# Reshaping a minibinder for a bacterial antibiotic biosynthesis monooxygenase

The surface covered by this binder ran along a helical stretch of a bacterial antibiotic biosynthesis monooxygenase, across a proline-rich loop and onto a neighboring strand. It offered small side chains to pack against, scattered charges and exposed backbone groups.

Target sequence: MPVLITAVVAGQTQEGYEQTMHALQPLLEQATGFIAHGAGMSPEGWRVFEIWETQAQASEFFAKHIHPNLPAGVTPKRTYLELHNLMVRPWPGSGHSLAGEATRTPPA

Starting binder, 76 residues: MSEREEEALEAVFAAIKYYLKNPKRLKRYLEYLDDEQGPAFKKFLEKNGVDYEDLAKMPPEEAQRVMRRLYRIYLR

Backbone model:
């Protein structure tokens, strides 16, 4: 069952996030079980969400690629929500490859 | 209830394998566990006779030996 992961990253800025994602994006695009990533600024700080097929796949990716490079004192507390259902529709501005899906296909 | 805890525990051990050779990073990772993974890990420790607070206070090399044993138990 898919899992939604959310976090608020204290002290993160748009520029800092973009630099981080420049390094991580190709790894995420090839990561087994990765479905989606989104981020933006909120009143509580920079927010990130991800959707993965399993919590274990997400934790493995984090342990392998993210945790070793965390600055001292940065400990974002991530929360997990099991998703009963997941529906995703590609949007024209998406930068990610969505294999096997044609953009602008009329609804059936 | 136990199904969700089992998934969280699986996630802990999926991550732990990358740290078993580095005692200091292993302890740092165990202190980092989130609101769902931490409780599941604590329950697993209790089932296997390990107190979480004792594990947190151990020197890194001792905690490493404990976690190597627990990982082998988990894989069974």
């Amino acid at each position: 069952m898919p899992v939604l992961i959310t976090a608020v990253v204290a002290g993160q800025t748009q520029e800092g996030y973009e630099q981080t994602m420049h390094a991580l994006q190709p790894l995420l695009e090839q990561a087994t079980g990765f479905i989606a990533h989104g981020a933006g600024m909120s009143p509580e700080g920079w927010r990130v969400f991800e959707i993965w097929e399993t919590q274990a796949q997400a934790s493995e990716f984090f342990a392998k690629h993210i945790h070793p490079n965390l600055p001292a004192g940065v400990t974002p507390k991530r929360t997990y929500l099991e998703l009963h259902n997941l529906m995703v529709r590609p949007w024209p501005g998406s930068g990610h490859s969505l294999a096997g899906e044609a953009t602008r296909t009329p609804p059936a | 209830m136990s199904e969700r805890e089992e998934e969280a525990l699986e996630a802990v051990f999926a991550a732990i394998k990358y740290y078993l050779k580095n005692p200091k990073r292993l302890k740092r990772y165990l202190e980092y566990l989130d609101d769902e993974q931490g409780p599941a890990f604590k329950k697993f420790l209790e089932k296997n006779g390990v107190d979480y607070e004792d594990l947190a206070k151990m020197p890194p090399e001792e905690a490493q030996r404990v976690m190597r044993r627990l990982y082998r138990i988990y894989l069974r």

The binder's first helix lay along the target from Gln55 to His67, while its middle section reached the target's Pro68 to Tyr80. The structures and outcomes here were computed, so experiments might tell a different story. Every change was made in the binder, and each mutant was compared with the reference, the best design up to that point.

## Glutamate in place of both Arg4 and Ala11

In the binder's first helix, Arg4 hydrogen-bonded to the backbone of target Tyr80, and Ala11 rested against target Gln55 and Ala56. Predicted affinity fell sharply, and the starting design remained the reference. The mutant could not be placed reliably on the target. Added negative charge near target Glu82 or crowding at position 11 could have been responsible.

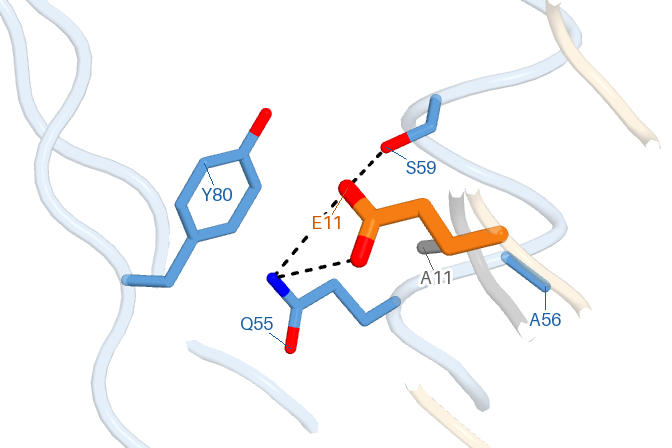
Glutamate in place of Ala11 near target Gln55, Ala56 and Ser59, with the old side chain gray, the new one orange and target residues blue. Throughout, dashed lines are the polar contacts of just the one model drawn; the text counts only contacts that most of the models share.

## Leucine in place of Met67

The binder's Met67, in its fifth helix, had no lasting contact with the target. Predicted binding improved, and this mutant became the reference. Leucine made no such contact either, but binder Arg25 gained hydrogen bonds to target Ala63 and His67 while binder Tyr19 lost its own. The effect was presumably indirect, perhaps through the binder's internal packing.

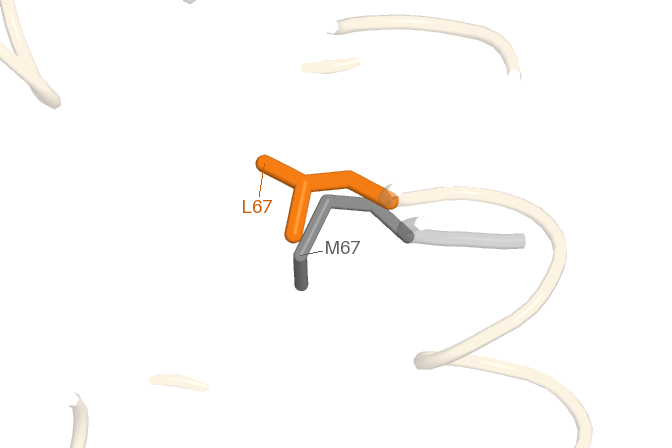
Leucine in place of binder Met67, with no target residue near enough to draw.

## Glutamine in place of Glu36

Glu36, in the binder's third helix, lay against target Tyr80. Glutamine, similar in shape but uncharged, was predicted to destabilize the complex severely and was dropped. No dependable bound arrangement emerged, and the original contact did not explain so large an effect.

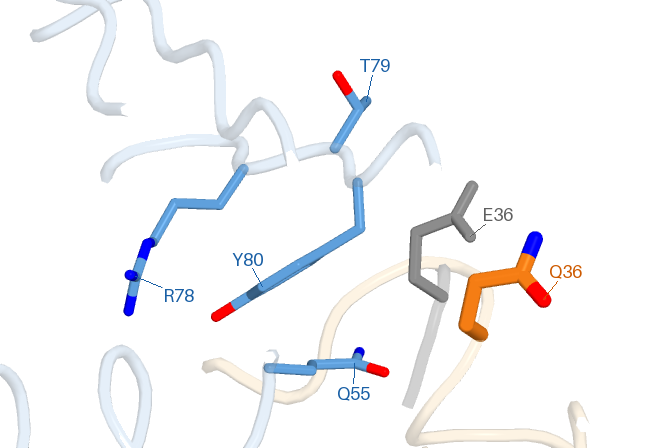
Glutamine in place of Glu36, with target Gln55, Arg78, Thr79 and Tyr80.

## Glycine in place of Ala11, proline in place of Asp34

Binder Ala11 sat against target Gln55 and Ala56, while Asp34, in a loop, grazed target Arg78 and Tyr80. Predicted affinity rose, and both changes were kept. Glycine only brushed the target helix, whereas proline packed against Arg78 and Tyr80. A stiffer loop or a closer helix fit may have helped, but neither change was tested alone.

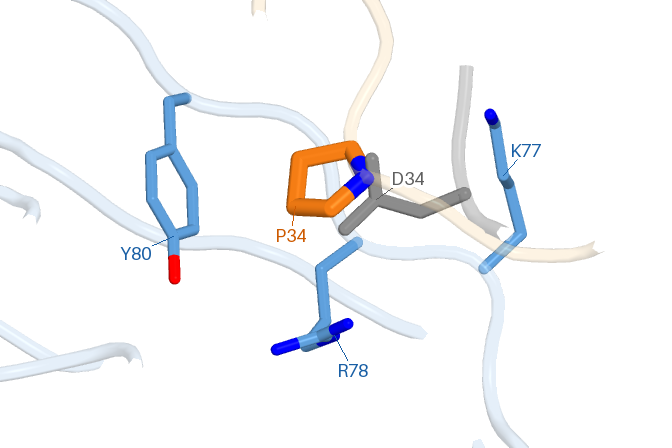
Proline in place of Asp34, with target Lys77, Arg78 and Tyr80.

## Valine in place of Ala8

Ala8, in the binder's first helix, just reached target Gln55. With valine, predicted binding was much weaker, so alanine stayed. Valine touched Gln55 just as lightly, but binder Arg4 lost its salt bridge to target Glu82 and Tyr19 its hydrogen bond to target His67. The branched side chain may have nudged the helix.

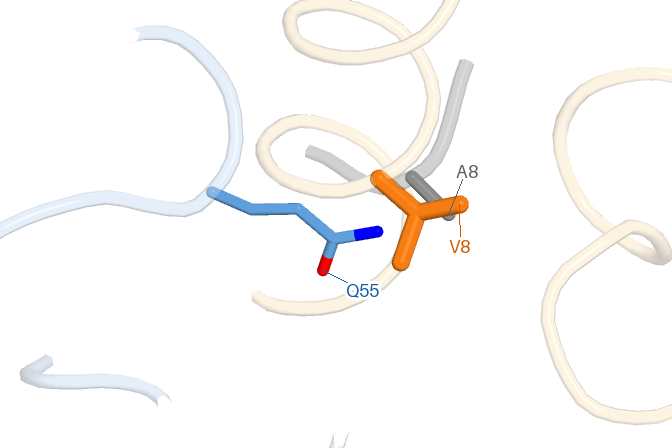
Valine in place of Ala8, beside target Gln55.

## Arginine in place of Glu3, aspartate in place of Arg28

Binder Glu3 had no steady partner, and Arg28, in the second helix, hydrogen-bonded to the backbone of target Gly73. The pair was expected to enhance affinity and joined the reference. Arg3 formed a salt bridge with target Glu82. Asp28 made only glancing contacts, but binder Arg25 now bonded to the backbone of target His67 and Leu70. Either development could have contributed.

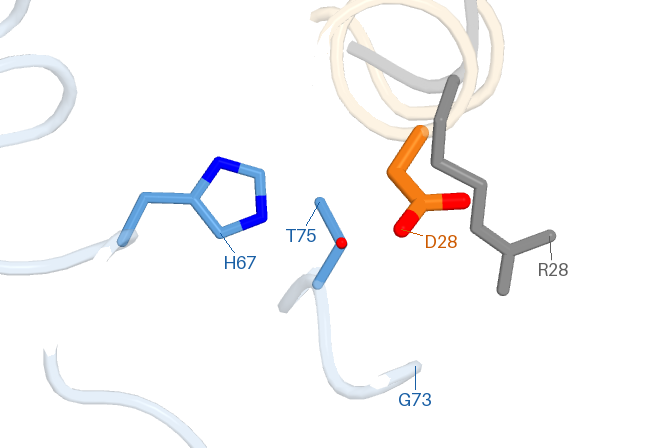
Aspartate in place of Arg28, with target His67, Gly73 and Thr75.

## Glutamine in place of Ala15, serine in place of Gln37

Binder Ala15 packed against target Ser59, and Gln37, in the third helix, hydrogen-bonded to both Gln55 and Ser59. Predicted binding was greatly reduced, and the mutant was set aside. Gln15 reached Ala63 and the Ser59 backbone, but the shorter Ser37 held only Gln55. Crowding at 15 and lost reach at 37 were both plausible causes.

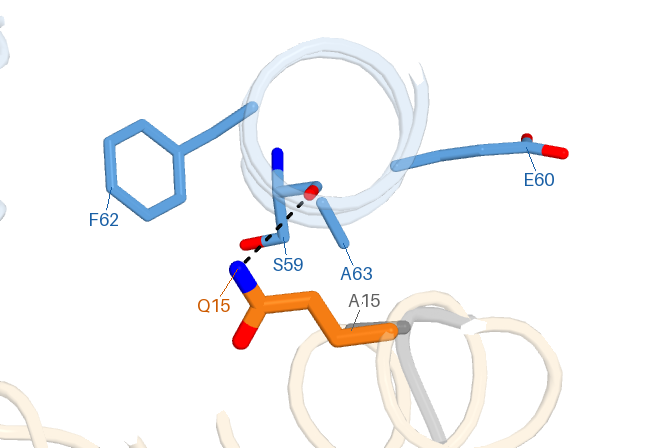
Glutamine in place of Ala15, with target Ser59, Glu60, Phe62 and Ala63.

## Histidine in place of Tyr29

Tyr29, in the binder's second helix, lightly touched target His67 and Arg78. Predicted affinity fell, and tyrosine was retained. Histidine still skimmed His67 but no longer met Arg78, suggesting that tyrosine's length mattered, though such faint contacts were thin evidence.

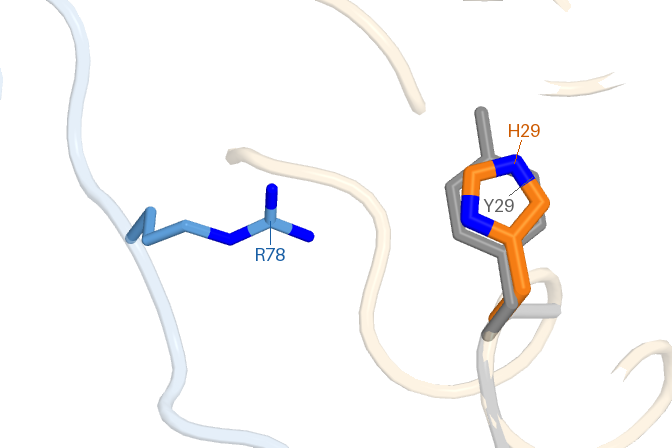
Histidine in place of Tyr29, near target Arg78.

## Aspartate in place of Glu36

By now, binder Glu36 had no consistent target contact. Shortening it to aspartate left predicted binding essentially unchanged, and the reference stood. Asp36 hydrogen-bonded to target Gln55, a gain that may have merely replaced bonds to water.

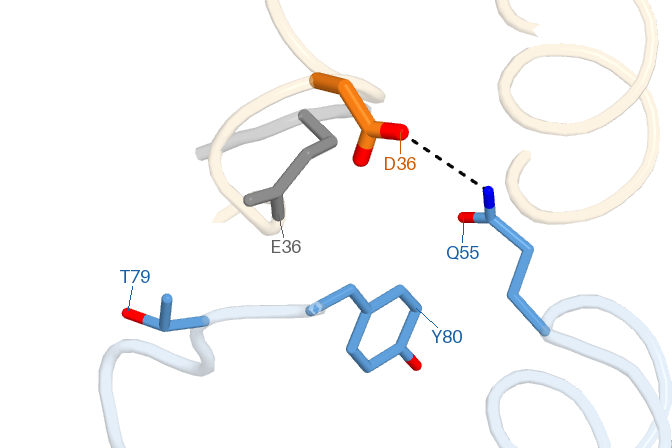
Aspartate in place of Glu36, with target Gln55, Thr79 and Tyr80.

## Valine in place of Tyr18

Tyr18, in the binder's first helix, hydrogen-bonded to target Glu60 and packed against Glu60, Ala63 and Lys64. Predicted binding was stronger with valine, which was carried forward. It gave up Glu60 but kept Ala63 and Lys64. A compact hydrophobic group apparently suited the alanine methyl and the lysine's carbon chain.

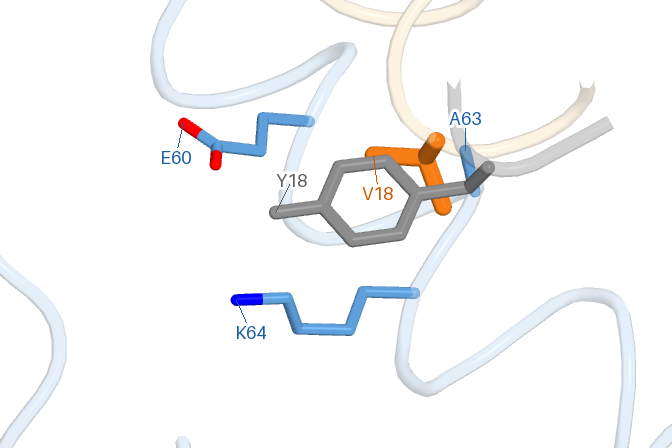
Valine in place of Tyr18, with target Glu60, Ala63 and Lys64.

## Valine in place of Ala15, phenylalanine in place of Tyr29

Binder Ala15 rested on target Ser59, and Tyr29 grazed target His67 and Arg78. Together the changes were expected to reduce affinity steeply, and neither was kept. Val15 added contact with Ala63, while Phe29 lost steady contact altogether. Binder Arg25 and Asp35 also lost hydrogen bonds to the target backbone. Extra bulk at 15 or the missing hydroxyl at 29 may have shifted the fit.

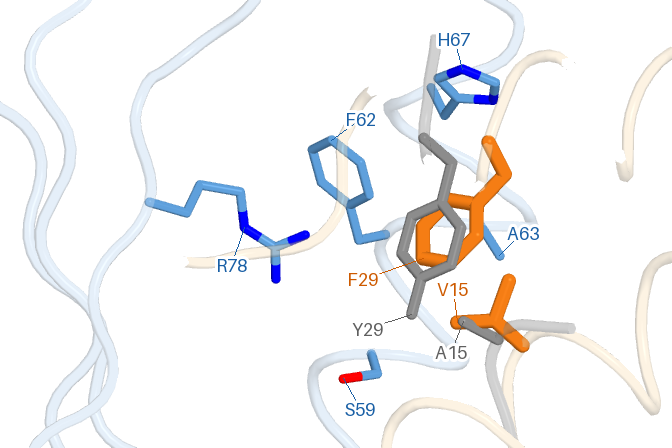
Valine in place of Ala15 and phenylalanine in place of Tyr29, with target Ser59, Phe62, Ala63, His67 and Arg78.

## Arginine in place of Lys17

Lys17, in the binder's first helix, made only fleeting contact with target Glu60. Predicted affinity held about level, so lysine remained. Arginine kept the charge and the same marginal contact, probably leaving little to distinguish them.

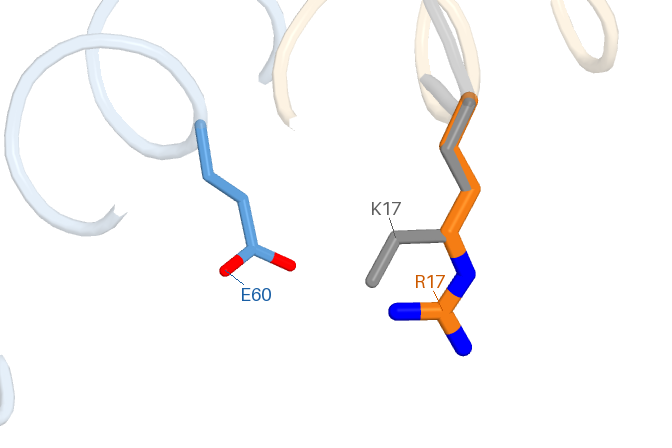
Arginine in place of Lys17, beside target Glu60.

## Phenylalanine in place of Arg25, asparagine in place of Gln37

From its loop, binder Arg25 hydrogen-bonded to the backbone of target His67, Leu70 and Pro71, while Gln37 bridged target Gln55 and Ser59. This mutant was predicted to destabilize the complex strongly and was discarded. Phe25 packed on His67 and Pro68, but its ring could donate no hydrogen bonds, and Asn37 missed Ser59. Either loss could have accounted for the drop.

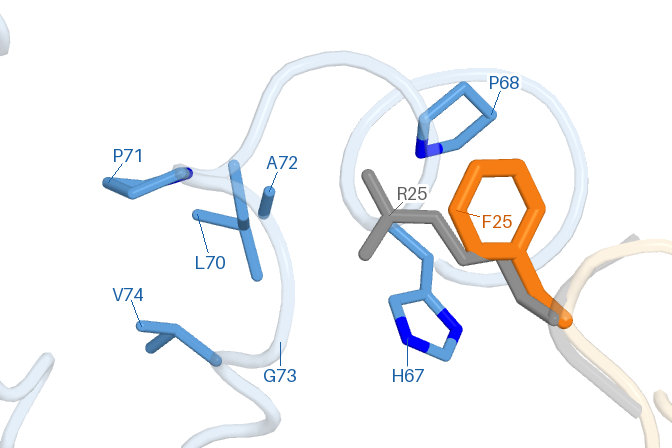
Phenylalanine in place of Arg25, with target His67, Pro68 and Leu70 through Val74.

## Glutamate in place of Tyr32, tyrosine in place of Glu36

Binder Tyr32, in a loop, leaned on target Thr75, and Glu36 now brushed target Gln55 and Tyr80. Predicted binding was about the same, leaving the reference intact. Glu32 still packed on Thr75, and Tyr36 skimmed Tyr80. Unless the effects canceled, position 32 needed no ring and position 36 no negative charge, which left the earlier glutamine result unexplained.

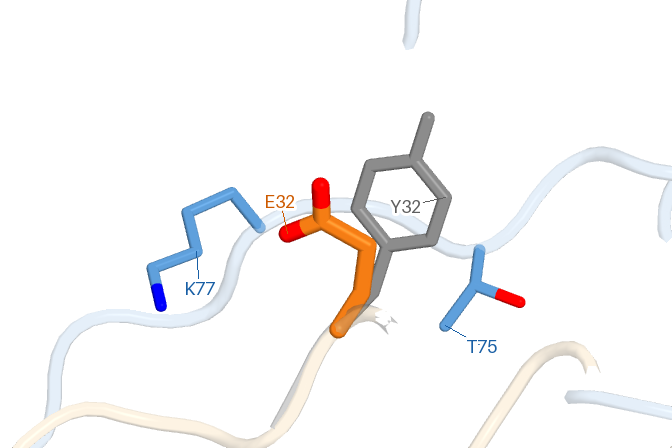
Glutamate in place of Tyr32, with target Thr75 and Lys77.

## Glutamate in place of Arg3, histidine in place of Ala14

In the binder's first helix, Arg3 paired with target Glu82 and Ala14 packed on target Ala56. Predicted affinity hardly moved, and neither change was adopted. The salt bridge disappeared, while His14 kept Ala56 and added a hydrogen bond to Glu60. These effects may have offset each other, or both may have been minor.

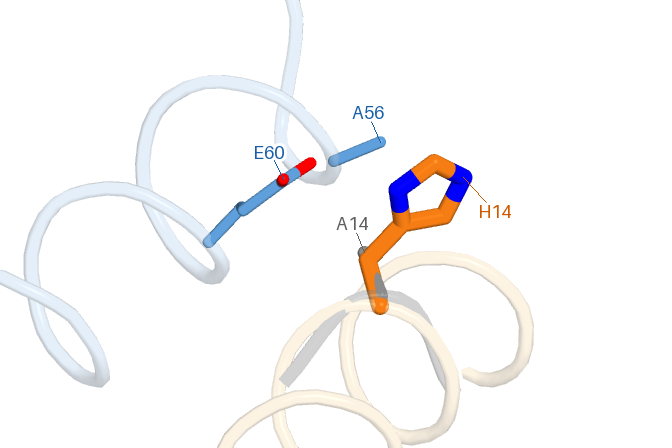
Histidine in place of Ala14, with target Ala56 and Glu60.

## Lysine in place of Arg25

Binder Arg25 packed on target His67 and bonded to the backbone of His67, Leu70 and Pro71. With lysine, predicted binding was effectively unchanged, and arginine stayed. Lys25 lost Pro71 but kept the other bonds and added packing on Pro68, suggesting that either long, positive donor could serve.

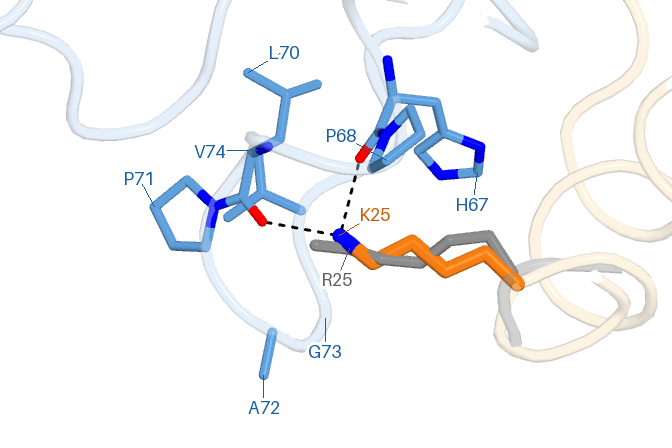
Lysine in place of Arg25, with target His67, Pro68 and Leu70 through Val74.

## The final design

The best design overall was the reference established with valine in place of Tyr18. It also carried Arg3, Gly11, Asp28, Pro34 and Leu67. Its interface was modelled with confidence, and its predicted binding was far stronger than that of the start.

Final sequence: MSRREEEALEGVFAAIKVYLKNPKRLKDYLEYLPDEQGPAFKKFLEKNGVDYEDLAKMPPEEAQRVLRRLYRIYLR

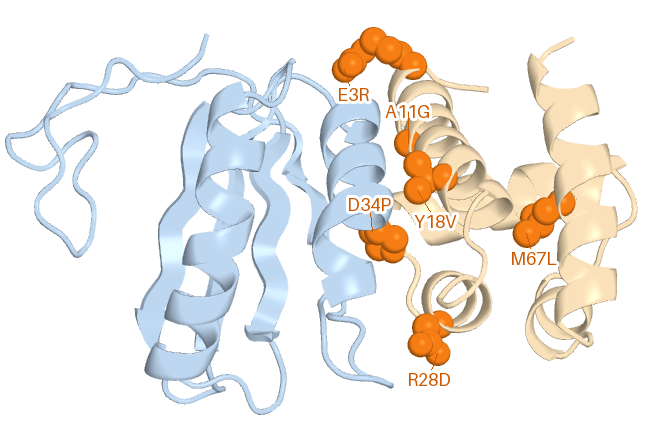
The final complex, with the target pale blue, the binder pale orange and side chains that differ from the start as orange spheres.

## What this target wants from a binder

Along the target's helical stretch, the predictions favored small residues at binder positions 8, 11 and 15, a compact hydrophobic one at 18, and tyrosine at 29. Binder Tyr19 packed on target Ala63 and His67. Binder Arg3 and Arg4 paired with target Glu82, although Arg3 appeared replaceable.

The preferred designs also had arginine or lysine at binder position 25 to bond with the backbone around the target loop, and glutamine at 37 to span target Gln55 and Ser59. Against the target's loop and strand, binder Pro34 packed on Arg78 and Tyr80, while Asp35 engaged Lys77, Arg78 and Thr79. Leucine was favored at binder position 67, away from the interface.

The predictions argued against valine at binder position 8, histidine at 29 and glutamine at 36. More tentatively, since these changes came only in pairs, they disfavored glutamate at 4 and 11, extra bulk at 15, phenylalanine at 25 or 29, and shorter side chains at 37.